Biochemist: The target is a bacterial DUF7673 domain-containing protein: MEDRVRFALEKLLNVAHGDTGQSRRVGNFLLAWWNAGVHGGFDLTDLADLDREICEDIITIFTFIAREETLSYPNAYKPEIIQIIRRWRPHVEID

The starting binder is a nanobody: QVQLVESGGGLVQPGGSLRLSCAASGFTFSDYAMTWVRQAPGKGPEWIATIYFTGFAFYDDSTKGRFTISRDNAKNTLYLQMTSLKPEDTALYYCAKKSDSIYADDEELYKYRGPGTQVTVSS

The predicted pose of the binder on its target:
């Protein structure tokens, strides 16, 4: 895996950990990747409300997902995803 | 070859403090997120905190405010500053390097880890 994809994901996790509107929108993106059936999808119009650097990191992840023929989830970051779920989906039960 | 060696554990009274260190070699330390994990007897591994290449850190809620993760990229060393220690913090503490792959099954989550350092909190 390229360092570029890993760095982009870690930057997006940092944004999603915050408490701003951009944090919420990036949280929605990451959780749509993790499990859209449980957490909902990502509204594409939210890209207009994100800083360019954040959008570039999302594009990096999107490109990675689109080019992987096998569905890949960011399980190496499961502890971080659980914290994002607690913040942005507080009514969802976490195992 | 990834090598991680923890130190700084020991016996401490409740309310006490310890600073754990993790000496790293065999990879470009500054490029990788680094994690502290603990495991008490009869329990599964418990994630404590991760620090990223940017210096940003995520913490589990149970130790937030008492434990601080930090890194010194010049020394290839990871730290865990622990304060207000409780008997419940008694465990083997080990550091782990984040996987090269963002996809890893649960069994490989902490594949690259050290042997750990024992922390015992008792009066």
């Amino acid at each position: 895996m390229e360092d570029r994809v890993r760095f982009a994901l870690e930057k997006l996790l940092n944004v999603a950990h915050g408490d701003t509107g951009q944090s919420r929108r990036v949280g929605n993106f990451l959780l749509a990747w993790w499990n859209a059936g449980v957490h909902g999808g990502f509204d594409l119009t939210d890209l207009a409300d994100l800083d360019r650097e954040i959008c570039e990191d999302i594009i990096t992840i999107f490109t990675f997902i689109a080019r992987e023929e096998t569905l890949s989830y960011p399980n190496a970051y499961k502890p971080e995803i659980i914290q994002i779920i607690r913040r942005w989906r507080p009514h969802v039960e976490i195992d | 070859q990834v090598q991680l060696v923890e130190s700084g554990g020991g016996l401490v009274q409740p309310g006490g403090s310890l600073r754990l260190s993790c000496a790293a070699s065999g990879f470009t330390f500054s490029d990788y997120a680094m994690t502290w994990v603990r495991q008490a007897p009869g329990k599964g591994p418990e994630w404590i905190a991760t620090i990223y290449f940017t210096g940003f850190a995520f913490y589990d809620d149970s130790t937030k405010g008492r434990f601080t993760i930090s890194r010194d990229n010049a020394k290839n060393t990871l730290y865990l500053q622990m304060t207000s220690l409780k008997p419940e913090d008694t465990a083997l503490y080990y550091c782990a390097k984040k996987s090269d792959s963002i996809y890893a099954d649960d069994e490989e989550l902490y594949k690259y880890r050290g042997p750990g350092t024992q922390v015992t909190v008792s009066s």

Where do they meet?

Structural biologist: The binder's CDR1 and CDR2 lie along the target helix bearing Arg6, Glu10 and His17. CDR3 meets the target loop around Asn75 to Tyr77, while CDR2 and the framework cover the helix that follows. Numbering is sequential along each chain, without an antibody scheme. However plausible, these structures and binding effects are predictions, not measurements.

Biochemist: In CDR3, Leu109 rests against target Ala76. Should the Leu109Phe mutant bind worse than the start?

Structural biologist: Yes, it is predicted to bind worse, so the start remains the current lead. The ring finds no stable contact, and binder Asp60 loses its salt bridge to target Arg86. The extra bulk may disturb the fit.

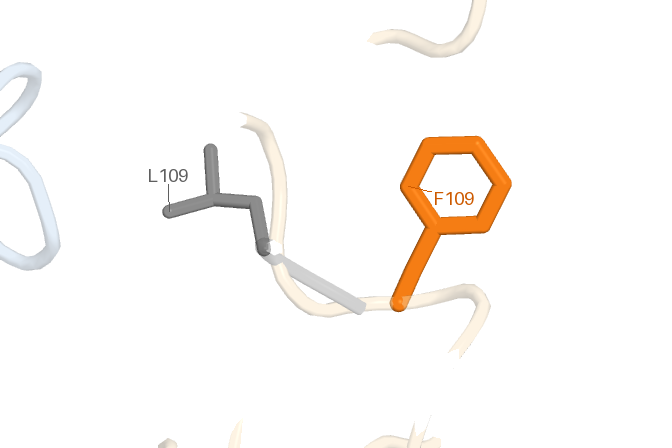
Leu109Phe, with the old binder laid onto the new pose, has the old side chain gray and the new orange, while target residues, otherwise blue, are too distant to draw. In every panel, a dashed line is a polar contact in that particular model; the text follows the consensus of the predictions, so the two can differ.

Biochemist: Ser99 in CDR3 grazes target Arg6 and Ala76. With Ser99Asp, gain, loss or no real change?

Structural biologist: No real change in predicted binding, so serine stays. The aspartate only brushes Arg6, apparently without pairing its charge usefully.

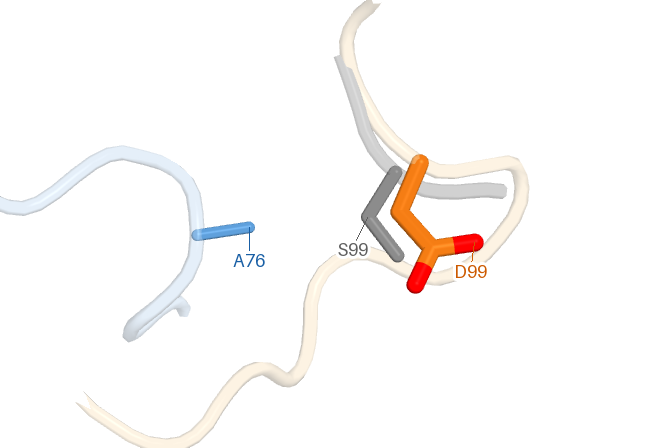
Ser99Asp is shown with target Ala76.

Biochemist: The backbone of CDR3's Ala104 hydrogen-bonds to target Asn75. Is Ala104Gly beneficial, detrimental or neutral?

Structural biologist: Neutral in the predictions, and not kept. Glycine makes the same backbone bond, so the alanine methyl probably adds little.

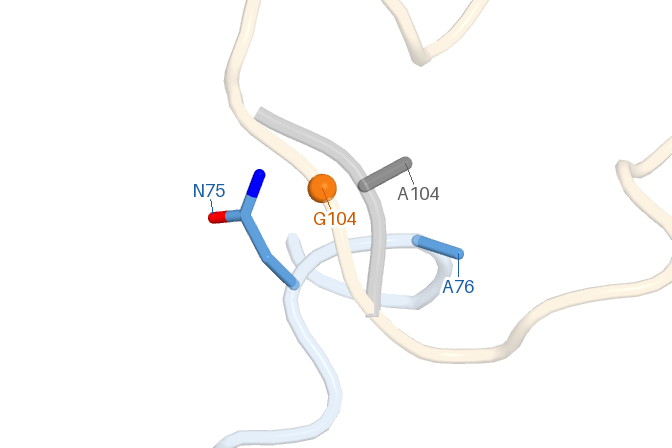
Ala104Gly is shown with target Asn75 and Ala76.

Biochemist: And Ala104Val, at that same contact with Asn75: stronger binder, weaker binder or no change?

Structural biologist: Stronger, as modelled, and it becomes the current lead. The backbone bond is lost, but valine settles against target Ala76, and binder Tyr103 against Asn75. A larger nonpolar group plausibly covers this loop better.

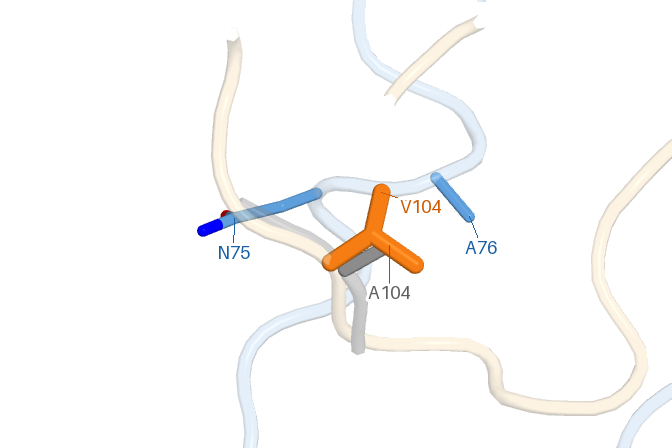
Ala104Val is shown with target Asn75 and Ala76.

Biochemist: Ala33 in CDR1 just reaches target Glu10. Should Ala33Ser bind worse than the current lead?

Structural biologist: Yes, worse by prediction, so it is dropped. Serine hydrogen-bonds to Glu10, but contacts shift elsewhere, with binder Phe58 leaving target Ile84. The new bond may not repay the cost of stripping water from the hydroxyl.

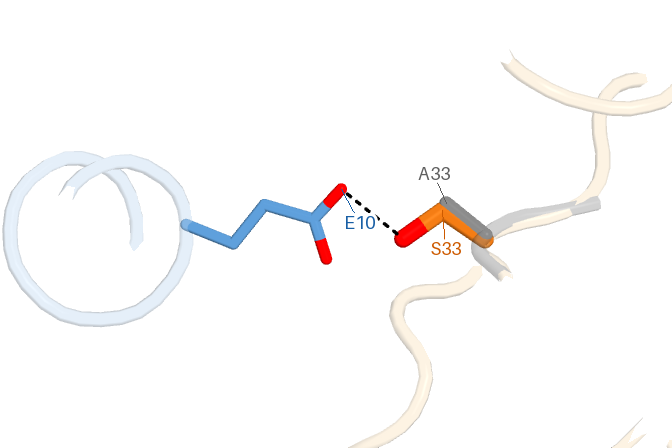
Ala33Ser is shown with target Glu10.

Biochemist: Asp100 in CDR3 skims target Glu2 and Arg6. Say we make Asp100Ser: gain, loss or neither?

Structural biologist: Neither is predicted, and aspartate stays. Serine has the same marginal contacts, suggesting that this charge matters little.

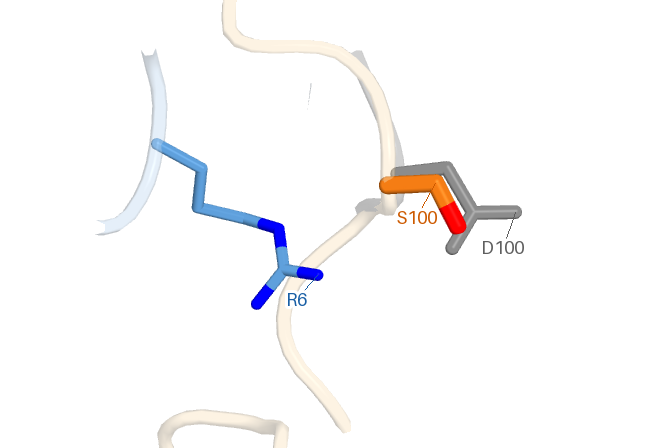
Asp100Ser is shown with target Arg6.

Biochemist: Tyr110 in CDR3 has only a glancing contact with target Pro79. Which label fits Tyr110Val?

Structural biologist: Strongly detrimental in the predictions, so tyrosine stays. Valine holds no lasting contact, binder Lys98 loses its packing with target Tyr77, and binder Leu109 parts from Pro79. The tyrosine may brace CDR3 so that other residues can reach the target.

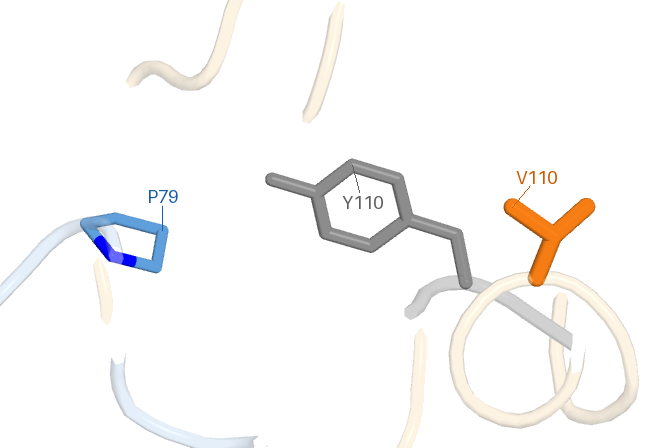
Tyr110Val is shown with target Pro79.

Biochemist: CDR3's Ile102 sits among target Val5, Leu9, Trp33, Phe64 and Tyr77, with backbone-to-backbone hydrogen bonds to Asn75 and Ala76. Does Ile102Leu sort as stronger, weaker or unchanged?

Structural biologist: Stronger by prediction, and it joins the current lead. Leucine keeps those bonds and the aromatic neighbours, trading Val5 and Leu9 for target Met1 and Pro74. Binder Val104 also regains the backbone bond to Asn75. The two side chains are the same size, so leucine's branching probably suits this hydrophobic pocket better.

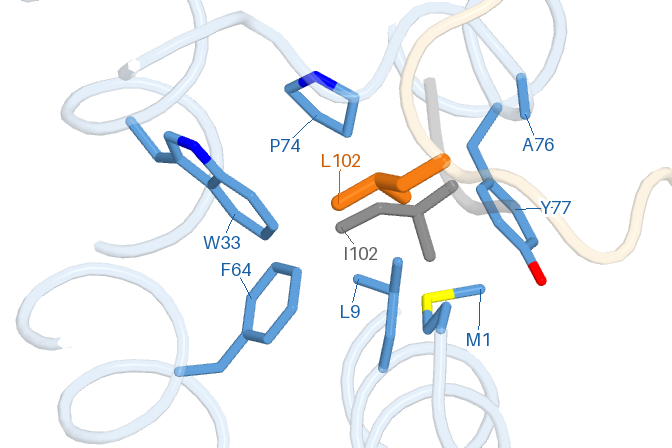
Ile102Leu is shown with target Met1, Leu9, Trp33, Phe64, Pro74 and Tyr77.

Biochemist: Back to binder Ala33, lightly touching target Glu10. Should Ala33Asn bind worse than the current lead?

Structural biologist: Yes, it is expected to, and alanine stays. Asparagine hydrogen-bonds to Glu10, but binder Asp31 and Tyr32 lose their packing with target Phe7 and Arg6. As with serine, a polar group here seems to cost more than its bond returns.

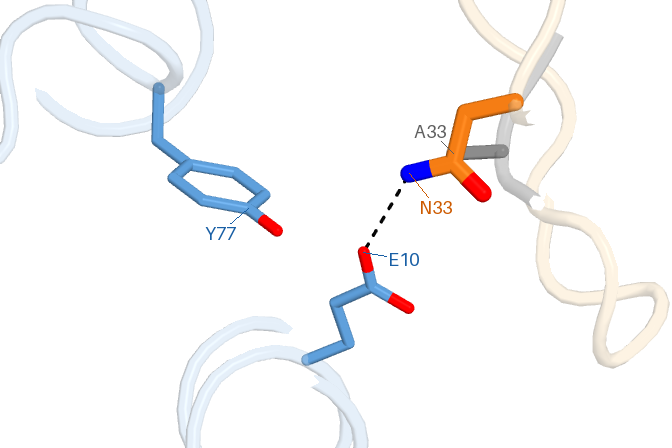
Ala33Asn is shown with target Glu10 and Tyr77.

Biochemist: Lys98 in CDR3 forms a salt bridge with target Glu80, hydrogen-bonds to the Ala76 backbone and lies against Tyr77. Gain, loss or no real change for Lys98Gly?

Structural biologist: A large predicted loss, so it is discarded. All those contacts vanish. Removing the side chain probably leaves a gap in the interface and may loosen CDR3.

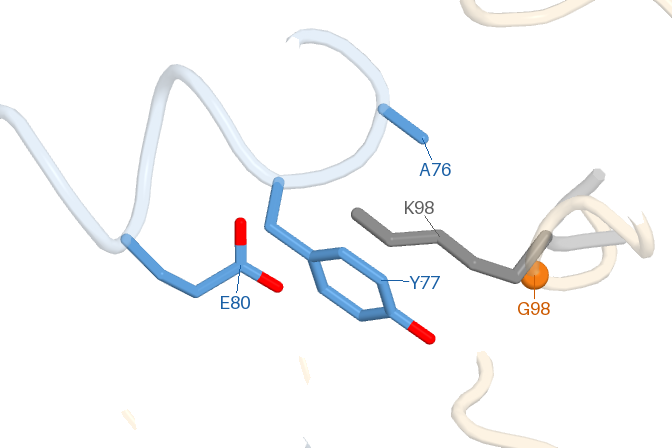
Lys98Gly is shown with target Ala76, Tyr77 and Glu80.

Biochemist: Ser101 in CDR3 hardly meets target Ala76. Is Ser101Asp beneficial, detrimental or neutral?

Structural biologist: Beneficial, as computed, and it enters the current lead. Aspartate still only grazes Ala76, and binder Lys64 now lies near the similarly charged target Arg87. The contacts don't explain this gain.

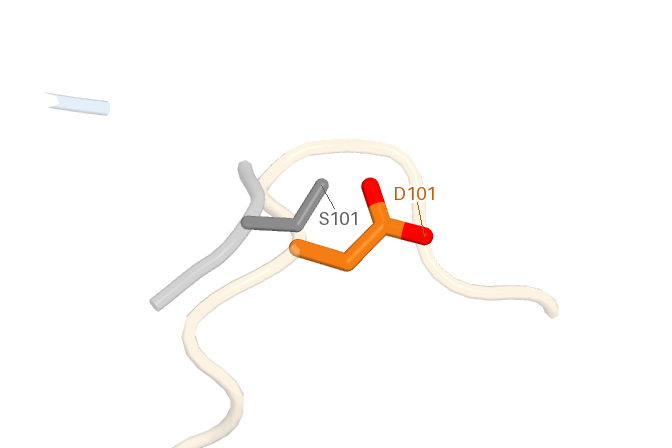
Ser101Asp is shown with no target residue near enough to draw.

Biochemist: Asp106 in CDR3 hydrogen-bonds to target Asn75 and pairs with Lys78. Is Asp106His stronger, weaker or unchanged?

Structural biologist: Weaker in the predictions, so aspartate stays. Histidine keeps neither interaction, which suggests that the negative charge beside Lys78 is useful.

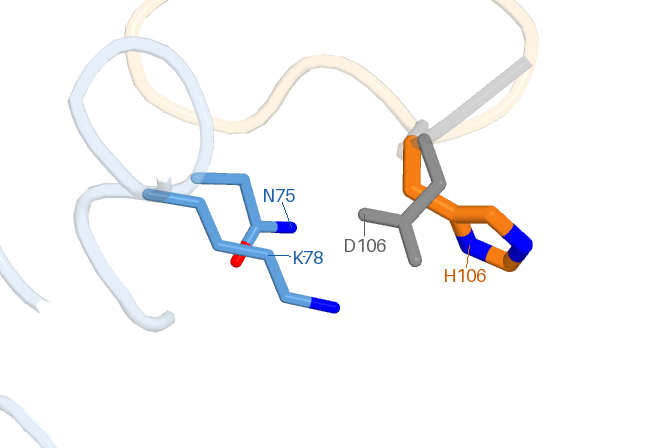
Asp106His is shown with target Asn75 and Lys78.

Biochemist: Binder Lys98 still engages target Ala76, Tyr77 and Glu80. Should Lys98Phe bind worse than the current lead?

Structural biologist: No, predicted binding is about the same, and lysine stays. The salt bridge and hydrogen bond go, but the ring lies against Ala76 and Tyr77. Filling this space can apparently make up for the polar contacts.

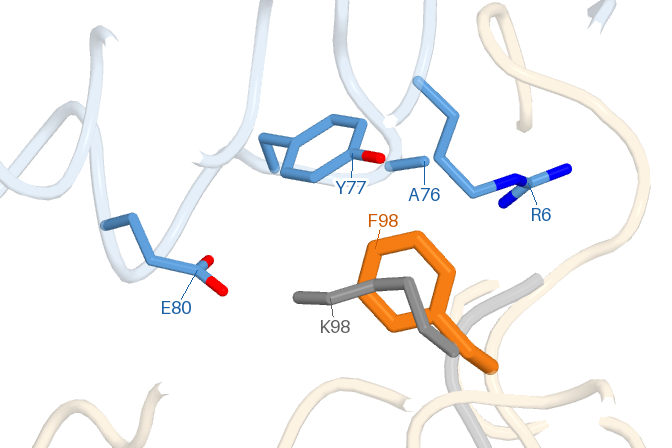
Lys98Phe is shown with target Arg6, Ala76, Tyr77 and Glu80.

Biochemist: Phe56 in CDR2 leans on target Asn14 and His17. Say we make Phe56His: gain, loss or neither?

Structural biologist: A predicted gain, carried into the current lead. Histidine stays against both residues and hydrogen-bonds to each, while binder Thr50 and Tyr52 add packing nearby. A polar ring seems the better match for this polar patch.

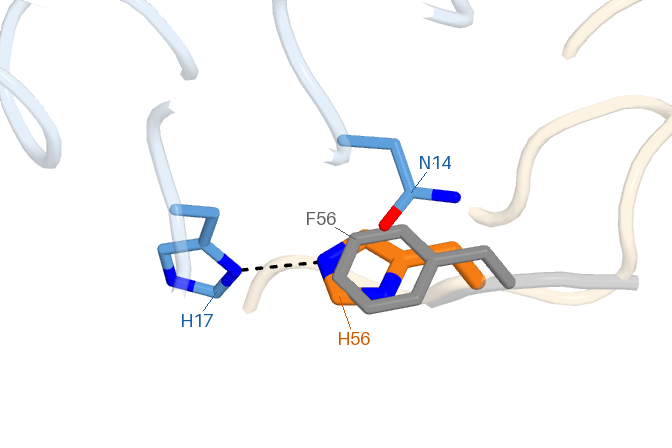
Phe56His is shown with target Asn14 and His17.

Biochemist: Next door, binder Ala57 brushes target His17. Which label would you give Ala57Tyr?

Structural biologist: Detrimental, as modelled, so it is dropped. Tyrosine still only brushes His17, and binder Thr50 and Tyr52 lose their added packing. Its bulk may shift CDR2 for little return.

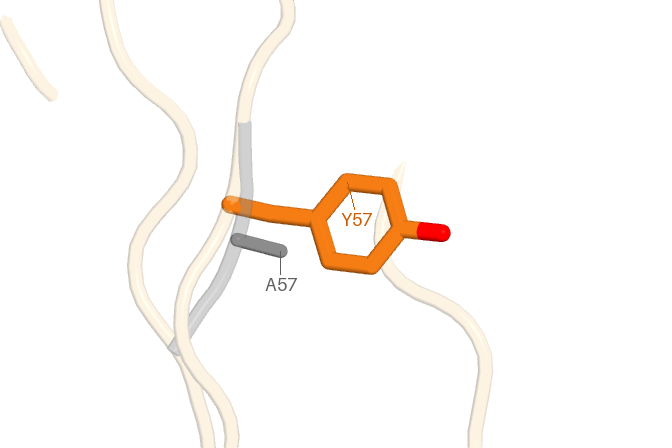
Ala57Tyr is shown with no target residue near enough to draw.

Biochemist: Take binder Lys98 again, against target Ala76 and Tyr77 and paired with Glu80. Is Lys98Arg stronger, weaker or unchanged?

Structural biologist: Essentially unchanged by prediction, and not adopted. Arginine reaches the same partners and adds a salt bridge to target Glu10. Some lost packing by binder Thr50 and Tyr52 may offset that.

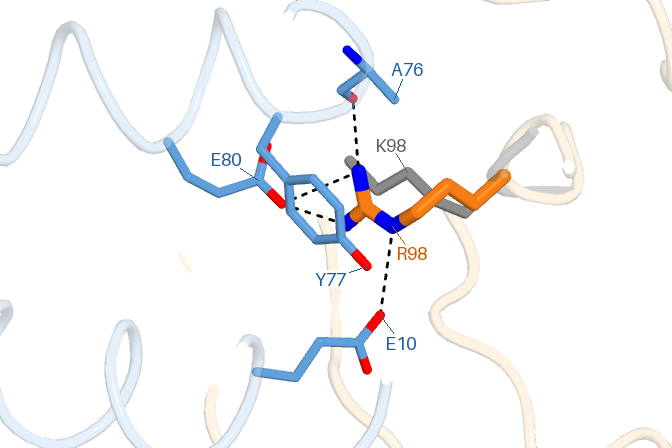
Lys98Arg is shown with target Glu10, Ala76, Tyr77 and Glu80.

Biochemist: Asp31 in CDR1 touches target Phe7, makes a backbone hydrogen bond to Arg6 and sits near the negative Asp3. Should Asp31His bind worse than the current lead?

Structural biologist: No, it is expected to bind about the same, so aspartate stays. Histidine keeps the Phe7 and Arg6 contacts and hydrogen-bonds to Asp3, while binder Asp100 pairs with Arg6. Water may screen these charges enough that rearranging them matters little.

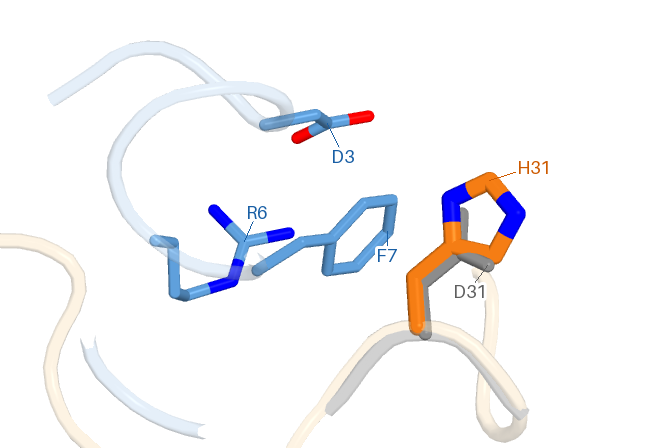
Asp31His is shown with target Asp3, Arg6 and Phe7.

Biochemist: Binder His56 hydrogen-bonds to target Asn14 and His17. Gain, loss or no real change with His56Ala?

Structural biologist: A computed loss, so histidine stays. Alanine still touches Asn14 but gives up both bonds and the His17 contact, supporting the idea that a polar ring belongs here.

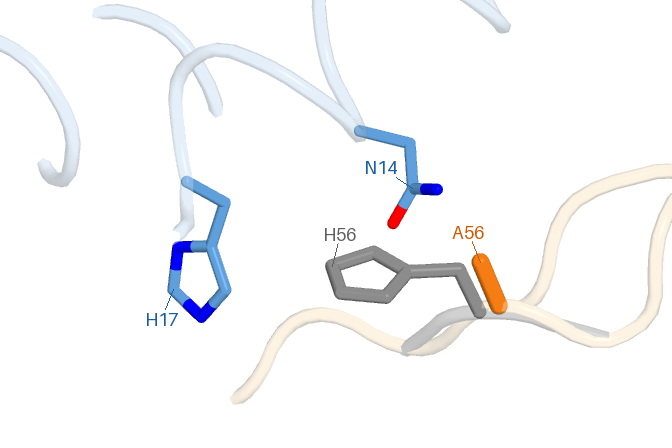
His56Ala is shown with target Asn14 and His17.

Biochemist: And Lys98Glu, replacing the binder lysine that meets target Ala76, Tyr77 and Glu80: beneficial, detrimental or neutral?

Structural biologist: Strongly detrimental in the predictions, and discarded. Glutamate pairs with target Arg6 and hydrogen-bonds to Tyr77, but loses the Glu80 bridge and sits close to target Glu10. Since uncharged phenylalanine is tolerated, repulsion in this acidic patch is a likelier cause than the missing bridge alone.

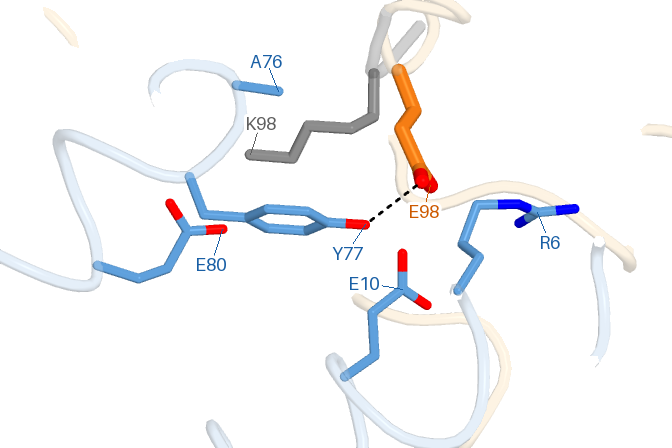
Lys98Glu is shown with target Arg6, Glu10, Ala76, Tyr77 and Glu80.

Biochemist: Which design ranks best overall?

Structural biologist: The one combining Ala104Val, Ile102Leu, Ser101Asp and Phe56His, which is predicted to bind far better than the start: QVQLVESGGGLVQPGGSLRLSCAASGFTFSDYAMTWVRQAPGKGPEWIATIYFTGHAFYDDSTKGRFTISRDNAKNTLYLQMTSLKPEDTALYYCAKKSDDLYVDDEELYKYRGPGTQVTVSS

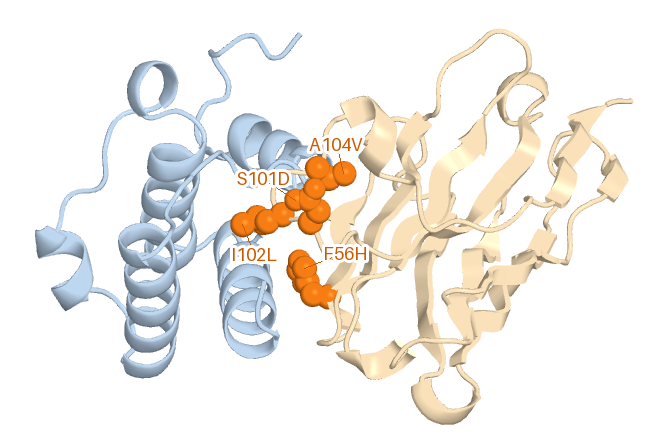
The final complex has the target pale blue and the binder pale orange, with side chains that differ from the start as orange spheres.

Biochemist: So what does this target want from a binder?

Structural biologist: In CDR3, the predictions favor leucine at 102 for the pocket lined by target Trp33, Phe64 and Tyr77, valine at 104 over target Ala76, and aspartate at 106 beside target Lys78. Binder position 98 does best with a large side chain, whether positive or aromatic. Leu109 is worth keeping, as are Asp101 and especially Tyr110, although those two scarcely meet the target.

In CDR2, they favor histidine at 56, facing target Asn14 and His17. Binder Tyr52, Phe53 and Phe58 cover the target helices, though no mutant tests them.

They argue most strongly against glycine or glutamate at binder position 98 and valine at 110, and also against polar replacements for Ala33 and bulky rings at 57 or 109. An added hydrogen bond or salt bridge is no guarantee of better predicted binding, and seems most useful where the surrounding packing is preserved.